# Mutations of a nanobody against a molybdopterin synthase sulfur carrier subunit

A loop phenylalanine, flanked by aliphatic side chains on neighbouring strands, marked the binding site on the molybdopterin synthase sulfur carrier subunit from Steinernema. The binder was a 119-residue nanobody, numbered sequentially rather than by an antibody scheme. All structures and outcomes came from computation, and none was measured experimentally.

Target sequence: MAAERIEVTVLLFGKAKELAGSDQATVTLDSVISYSDLKKTIFESIEGLAPIKSSCMLAVEQNYLTHDDLEIHLRPTSELAVIPPLSGG

Starting nanobody: EVQLVESGGGVVQPGGSLRLSCAASGSISSIIIMAWYRQAPGKQRELVALIFSNGNTESADSVKGRFTISRVNAKDTVYLQMNSLRPEDTALYYCYMAARRGSRIPEYWGQGTLVTVSS

Structure prediction before any mutation:
């Protein structure tokens, strides 16, 4: 019925790693979650990342996510990635 | 210890093409990401294109359709094919790799190769 709460590893690269002070973090998430809620939760949970939220993309198991991903299924073994800005301007 | 070495930069006219290459000076196991970044004079470094170890790629909107990142499987080599070059593509281009080593994710940067697009 309700999605379970799980701990998931978030890999941090480039500017995200620099701002967070770590190359990874653990974030507690619903195991079924939308892209917008996932992004909100990650960037609220990891100190330092808020300023770059709008410019970062997310990936799950090396697949890029977009706002069209309304139902993302995660496992404790899932690897999330915060990918620094891809846009030049 | 391990260094990335870029090559292929140069001076080219608008509309021209260049192919950048990057190789590691040693072996890097468990690579997760390979990418190209660029930095124009007076600007911040920006991501141009990225390729995951599973082959998935993404590029900055400003270069989509013109630049293609690729890698040679089983090698620590990444390429950037740059077509339809514009003056605004003038920048120092850096190779980047991130790898898993135990519980850490070390990142490697090259020294850069200069691309100048000018008539």
């Amino acid at each position: 019925m309700a999605a379970e709460r799980i701990e998931v590893t978030v890999l941090l690269f480039g500017k995200a790693k620099e701002l967070a002070g770590s190359d990874q973090a653990t974030v507690t998430l619903d195991s079924v979650i939308s892209y917008s809620d996932l992004k909100k939760t990650i960037f609220e949970s990891i100190e330092g990342l808020a300023p770059i939220k709008s410019s970062c993309m997310l990936a799950v198991e090396q697949n890029y996510l977009t706002h069209d991903d309304l139902e993302i299924h995660l496992r404790p073994t899932s690897e999330l990635a915060v990918i620094p800005p891809l846009s030049g301007g | 210890e391990v260094q990335l070495v870029e090559s292929g930069g140069g001076v080219v006219q608008p509309g021209g093409s260049l192919r950048l290459s990057c190789a590691a000076s040693g072996s890097i196991s468990s690579i997760i990401i390979m990418a190209w970044y660029r930095q124009a004079p007076g600007k911040q470094r920006e991501l141009v294109a990225l390729i995951f170890s599973n082959g998935n790629t993404e590029s900055a909107d400003s270069v989509k359709g013109r630049f293609t990142i690729s890698r040679v499987n089983a090698k620590d080599t990444v390429y950037l094919q740059m077509n339809s070059l514009r003056p605004e593509d003038t920048a120092l281009y850096y190779c980047y790799m991130a790898a898993r080593r135990g519980s850490r994710i070390p990142e490697y940067w090259g020294q850069g190769t200069l691309v100048t697009v000018s008539s």

At the start, binder I33 and A98 lay against that phenylalanine, target F13. CDR2 covered the target surface around Q62 and Y64, while CDR3 formed salt bridges with target K17, D23 and E79. Each mutant was compared with the parent sequence, meaning the best design up to that point.

## 1. Position 98

A to V at position 98, in CDR3, gave a poorer predicted binder. Valine packed against target F13 as alanine had, but framework L47 lost contact with target P85. The extra bulk may have shifted the nanobody without adding a partner.

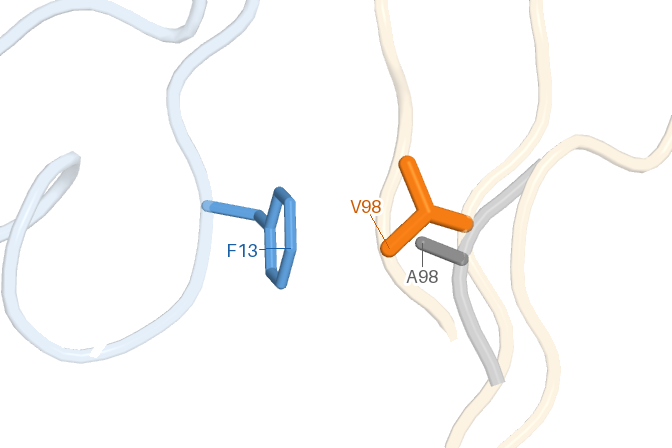
A to V at position 98 beside target F13, with the old side chain gray, the new one orange and the target blue. Here and below, any dashes link polar atoms that lie close in one sampled model; the discussion ignores those that don't recur across predictions.

## 2. Positions 33, 52 and 104

With I to S at position 33, F to S at position 52 and R to W at position 104, predicted affinity fell sharply. No reliable complex was obtained. In the parent, I33 of CDR1 had touched target F13, F52 of CDR2 had packed against target A59, Q62, Y64 and I83, and R104 of CDR3 had paired with target D23. Hydrophobic bulk and a charge were removed together, so the cause could not be singled out.

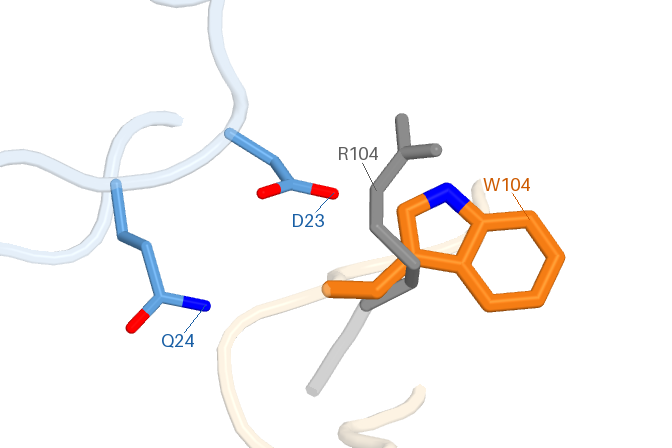
R to W at position 104 near target D23 and Q24, with the mutant laid onto the parent's pose.

## 3. Positions 32, 100 and 104

I to V at position 32, R to L at position 100 and R to M at position 104 produced a much poorer predicted binder. Its placement on the target was uncertain. I32 of CDR1 had only grazed the site, whereas R100 and R104 had formed salt bridges with target E79 and D23. Leaving those acids without positive partners was a plausible, untested explanation.

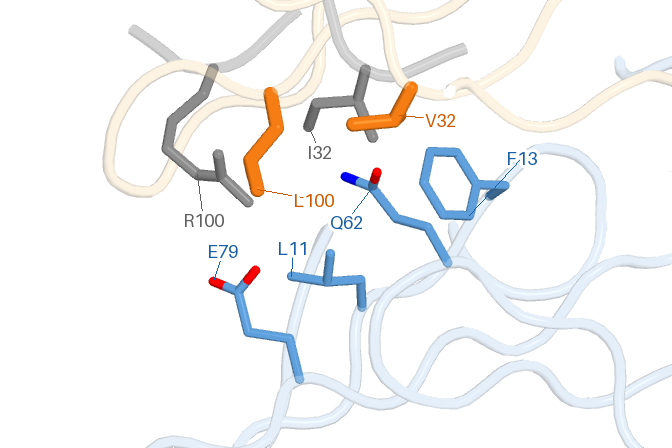
I to V at position 32 and R to L at position 100, with target L11, F13, Q62 and E79.

## 4. Position 52

Predicted affinity fell with F to M at position 52. Methionine still reached target A59, Q62, Y64 and I83, so the contacts alone did not explain the decline. A flat, rigid ring may fill this patch better than a flexible chain.

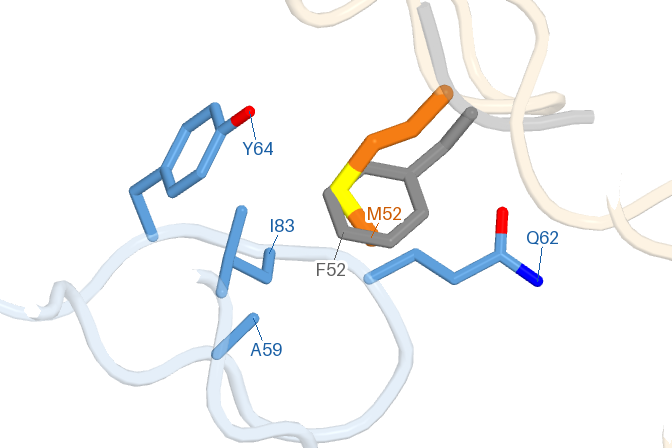
F to M at position 52 among target A59, Q62, Y64 and I83.

## 5. Position 33

I to K at position 33 caused a large fall in predicted affinity. The model no longer settled on a binding mode. Isoleucine had rested on target F13, and a charged amine was probably costly to bury in those nonpolar surroundings.

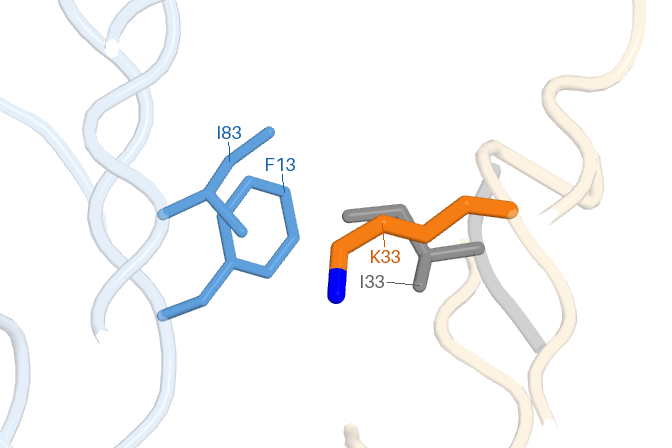
I to K at position 33 near target F13 and I83.

## 6. Position 32

The mutant with I to K at position 32 was a poorer predicted binder. Where isoleucine had brushed target L11, F13 and Q62, lysine formed a salt bridge with target E79. However, binder R104 lost its bridge to target D23, and binder S103 its backbone hydrogen bond to target Q24. The new ion pair apparently came at the expense of CDR3.

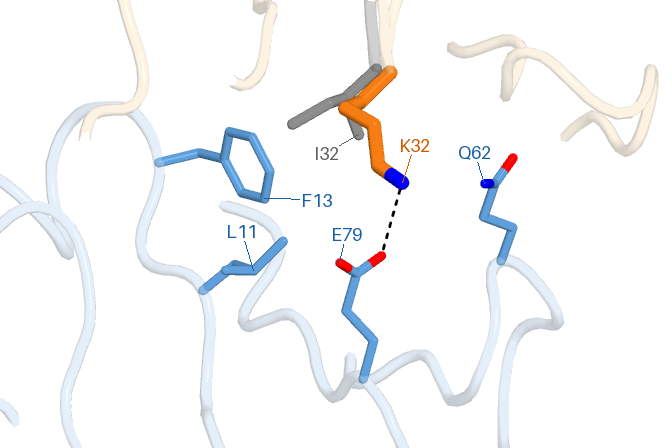
I to K at position 32 with target L11, F13, Q62 and E79.

## 7. Positions 96 and 105

Y to A at position 96 and I to F at position 105, both in CDR3, lowered predicted affinity greatly. The complex could not be modelled with confidence. Y96 had lightly touched target F13 and G14, while I105 had packed on target L11 and D23 and made backbone hydrogen bonds to target K17 and D23. This mutant could not show whether either mutation or their combination was responsible.

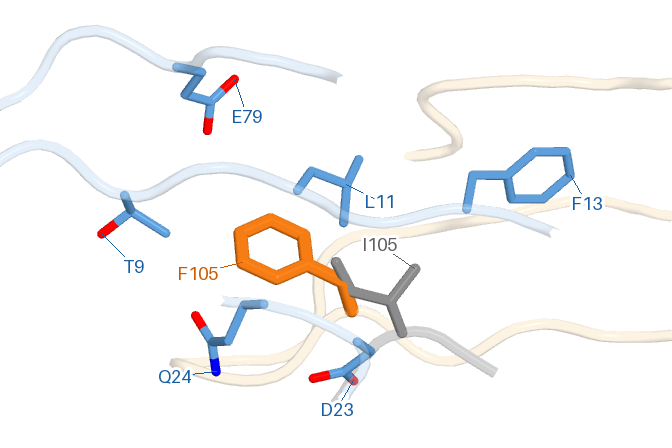
I to F at position 105 with target T9, L11, F13, D23, Q24 and E79.

## 8. Position 98

A to G at position 98 yielded a poorer predicted binder. Without its methyl group, the residue had no lasting contact with target F13. Binder L47 also left target P85, and binder I105 left target L11, suggesting that a small side chain here helped seat the wider interface.

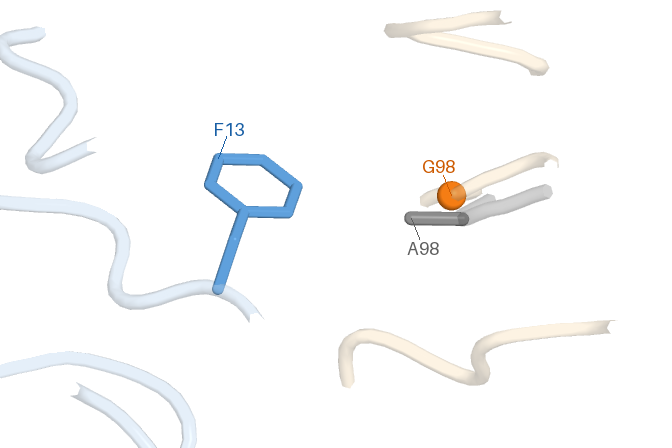
A to G at position 98 beside target F13.

## 9. Positions 98 and 105

With A to V at position 98 and I to F at position 105, predicted affinity rose. V98 stayed on target F13. F105 kept the packing on target L11 and D23 and extended it to T9, Q24 and E79, retaining the backbone hydrogen bond to D23 but not to K17. Binder L50 reached target F13, and S53 and N54 added hydrogen bonds to target Q62 and N63, although the L47–P85 and S103–Q24 binder–target contacts were lost.

Because valine alone had been unfavorable, the gain pointed to the broader reach of the aromatic ring, at least alongside V98. Both mutations entered the parent sequence.

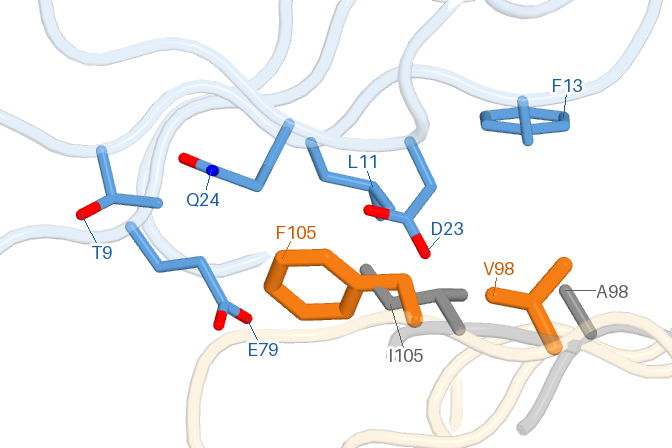
I to F at position 105 and A to V at position 98, with target T9, L11, F13, D23, Q24 and E79.

## 10. Positions 56 and 105

N to D at position 56 together with F to H at position 105 made a far poorer predicted binder. No dependable pose emerged. N56 of CDR2 had hydrogen-bonded to target N63 and the Q62 backbone, and aspartate cannot donate a hydrogen bond to a backbone carbonyl. Histidine also offered target L11 a smaller, more polar ring. Either could have contributed.

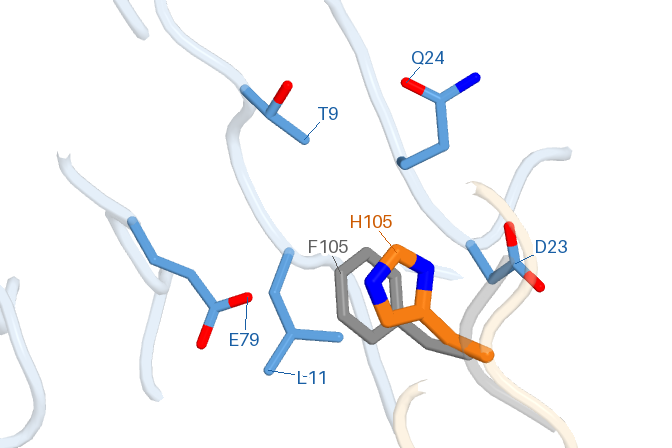
F to H at position 105, laid onto the parent's pose, with target T9, L11, D23, Q24 and E79.

## 11. Positions 103, 105 and 107

Predicted affinity dropped steeply with S to P at position 103, F to V at position 105 and E to D at position 107. P103 gained a backbone hydrogen bond to target Q24, but V105 packed only on target L11 and D23. D107 kept the salt bridge to target K17 while losing the hydrogen bond to the G14 backbone. Binder R104 and N54 also lost their polar links to target D23 and N63, respectively. The shorter side chains probably left CDR3 less well anchored.

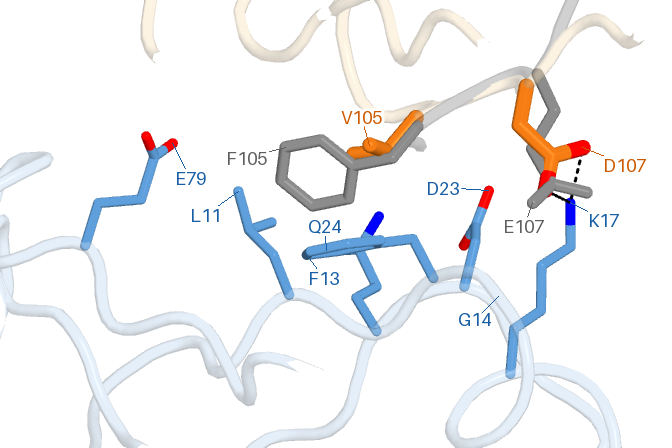
F to V at position 105 and E to D at position 107, with target L11, F13, G14, K17, D23, Q24 and E79.

## 12. Positions 54 and 104

A much poorer predicted binder resulted from N to H at position 54 and R to K at position 104. Its orientation was unresolved. N54 of CDR2 had hydrogen-bonded to target Q62 and N63, and R104 had paired with target D23. Both replacements were polar and lysine preserved the charge, so side-chain geometry may have mattered at one or both sites.

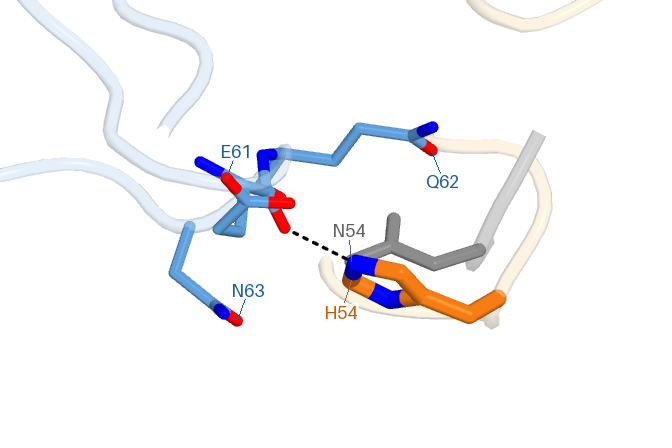
N to H at position 54 near target E61, Q62 and N63.

## 13. Positions 33 and 52

I to T at position 33 and F to W at position 52 sharply reduced predicted affinity. The model found no convincing complex. Threonine brought a hydroxyl to the residue that had touched target F13, and tryptophan may have been too large for the patch between target A59 and Y64. Their effects were not separated.

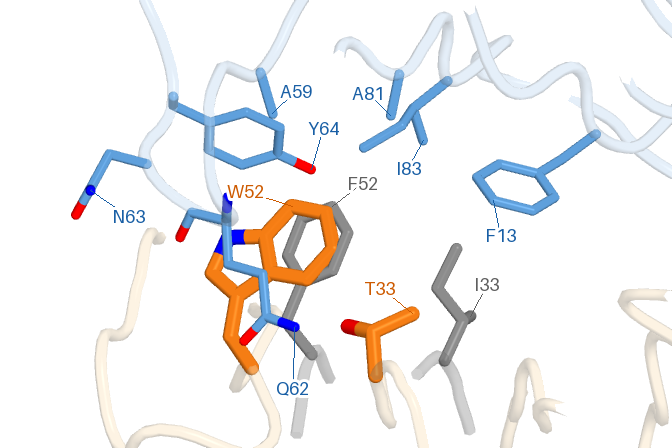
F to W at position 52 and I to T at position 33, with target F13, A59, Q62, N63, Y64, A81 and I83.

## 14. Positions 32 and 105

Combining I to Y at position 32 with F to Y at position 105 gave a far poorer predicted binder. Y32 packed on target L11, F13, Q62 and E79 and hydrogen-bonded to E79, but Y105 retained only target L11. Binder S103 regained its bond to target Q24, while L50, N54 and N56 lost contacts with target F13, N63 and Y64, respectively. The tyrosines may have competed for the space around target L11 and E79.

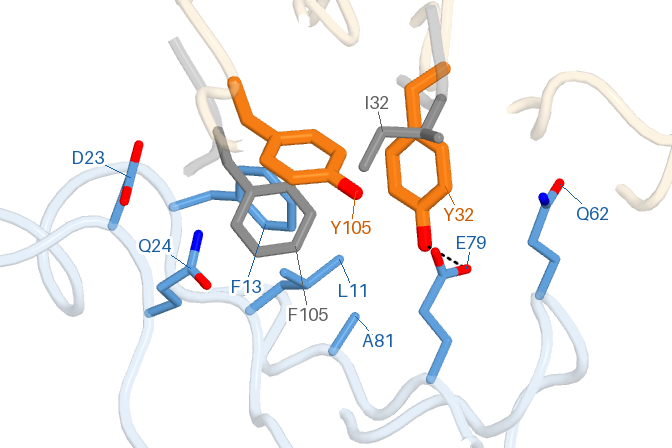
F to Y at position 105 and I to Y at position 32, with target L11, F13, D23, Q24, Q62, E79 and A81.

## 15. Position 96

Y to S at position 96 gave a better predicted binder. Tyrosine had packed on target F13 and hydrogen-bonded to the G14 backbone, whereas serine made no persistent contact. Binder L47 gained target P84, but L50 and E107 lost packing on target F13 and K17. These contacts did not readily explain the gain, though removing the ring may have relieved crowding. S96 was carried forward.

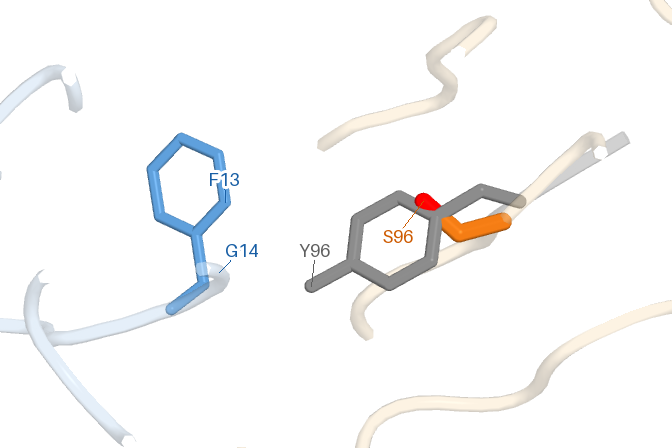
Y to S at position 96 near target F13 and G14.

## 16. Positions 53, 57 and 104

Predicted affinity declined with S to T at position 53, T to N at position 57 and R to V at position 104. In CDR2, T53 preserved the hydrogen bonds to target Q62, and position 57 stayed marginal to target Y64. V104 gave up the salt bridge to target D23 and most of its packing there, and binder F105 lost target E79. New packing by binder L50 on target F13 and I83, and by V98 on L11, did not compensate. Loss of the arginine was the likeliest cause, but was not isolated.

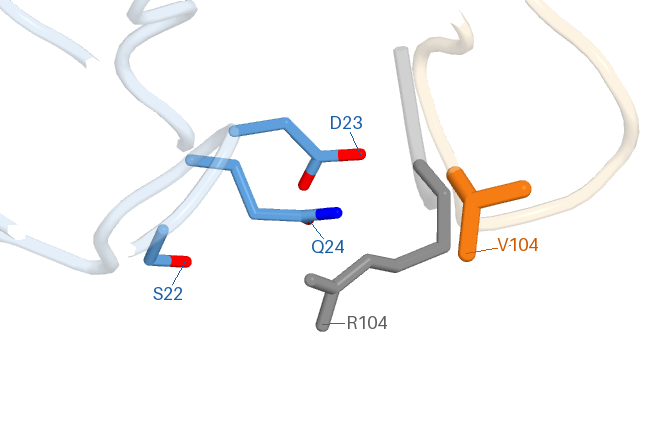
R to V at position 104 near target S22, D23 and Q24.

## 17. Positions 52, 53 and 107

The mutant carrying F to Y at position 52, S to D at position 53 and E to Q at position 107 was a much poorer predicted binder. It could not be placed reliably. The mutations added a hydroxyl at the patch around target A59 and I83, put a charge beside target Q62, and neutralized the partner of target K17. Any of these could have been disruptive.

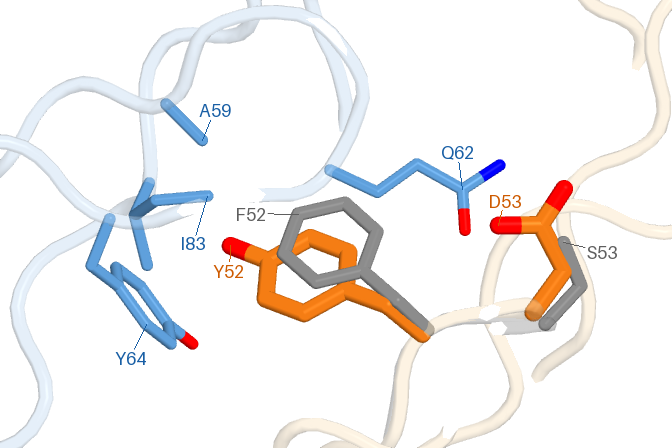
F to Y at position 52 and S to D at position 53, laid onto the parent's pose, with target A59, Q62, Y64 and I83.

## 18. Positions 53, 57 and 105

S to A at position 53, T to P at position 57 and F to Y at position 105 raised predicted affinity. A53 kept only the backbone hydrogen bond to target Q62, and P57 remained peripheral, possibly stiffening CDR2. Y105 lost target T9 but held L11, D23, Q24 and E79, and added a hydrogen bond to E79. Binder L50 gained packing on target I83, and N56 a backbone hydrogen bond to target Y64.

The contrast with mutant 14 suggested that Y105 fitted when position 32 remained isoleucine, although other positions also differed. All three mutations were kept, and none could be credited alone.

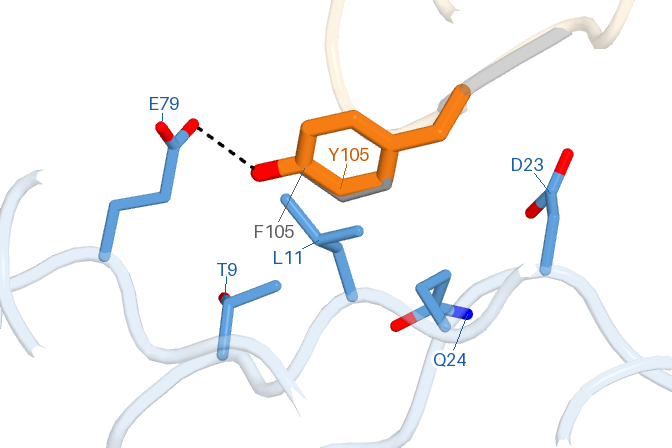
F to Y at position 105 with target T9, L11, D23, Q24 and E79.

## The resulting design

Mutant 18 was the best overall and a far better predicted binder than the starting nanobody, from which it differed by A53, P57, S96, V98 and Y105.

Final sequence: EVQLVESGGGVVQPGGSLRLSCAASGSISSIIIMAWYRQAPGKQRELVALIFANGNPESADSVKGRFTISRVNAKDTVYLQMNSLRPEDTALYYCSMVARRGSRYPEYWGQGTLVTVSS

Its interface was modelled with confidence. It also extended along the target's C-terminal tail, from P84 to G89, through unchanged binder residues E46, L47, L50, E58, A60 and S62.

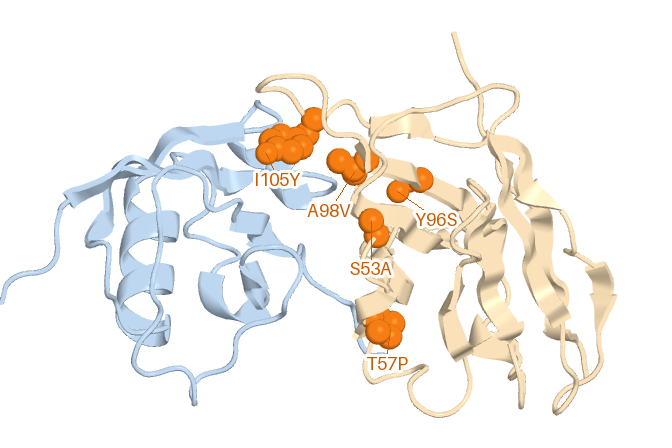
The final complex, with the target pale blue, the binder pale orange and side chains that differ from the start as orange spheres.

## What the predictions favored

The predictions favored a nonpolar center, with binder I33 and a small aliphatic residue at position 98 against target F13, and phenylalanine at position 52 over target A59, Y64 and I83. Position 105 suited an aromatic ring spanning target L11 to E79, in the company of V98. Serine outperformed tyrosine at position 96.

Around that center, the best designs kept binder N54 and N56 for hydrogen bonds to the target's Q62–Y64 loop, R100 and R104 for target E79 and D23, and E107 for target K17 and G14. Support for these residues came from their contacts and from combined mutants, and was therefore less direct.

The predictions disfavored polar or charged residues at position 33, replacement of F52, glycine at position 98 and loss of the salt bridges. Lysine or tyrosine at position 32 also appeared best avoided, since their new contacts with target E79 coincided with losses in CDR3.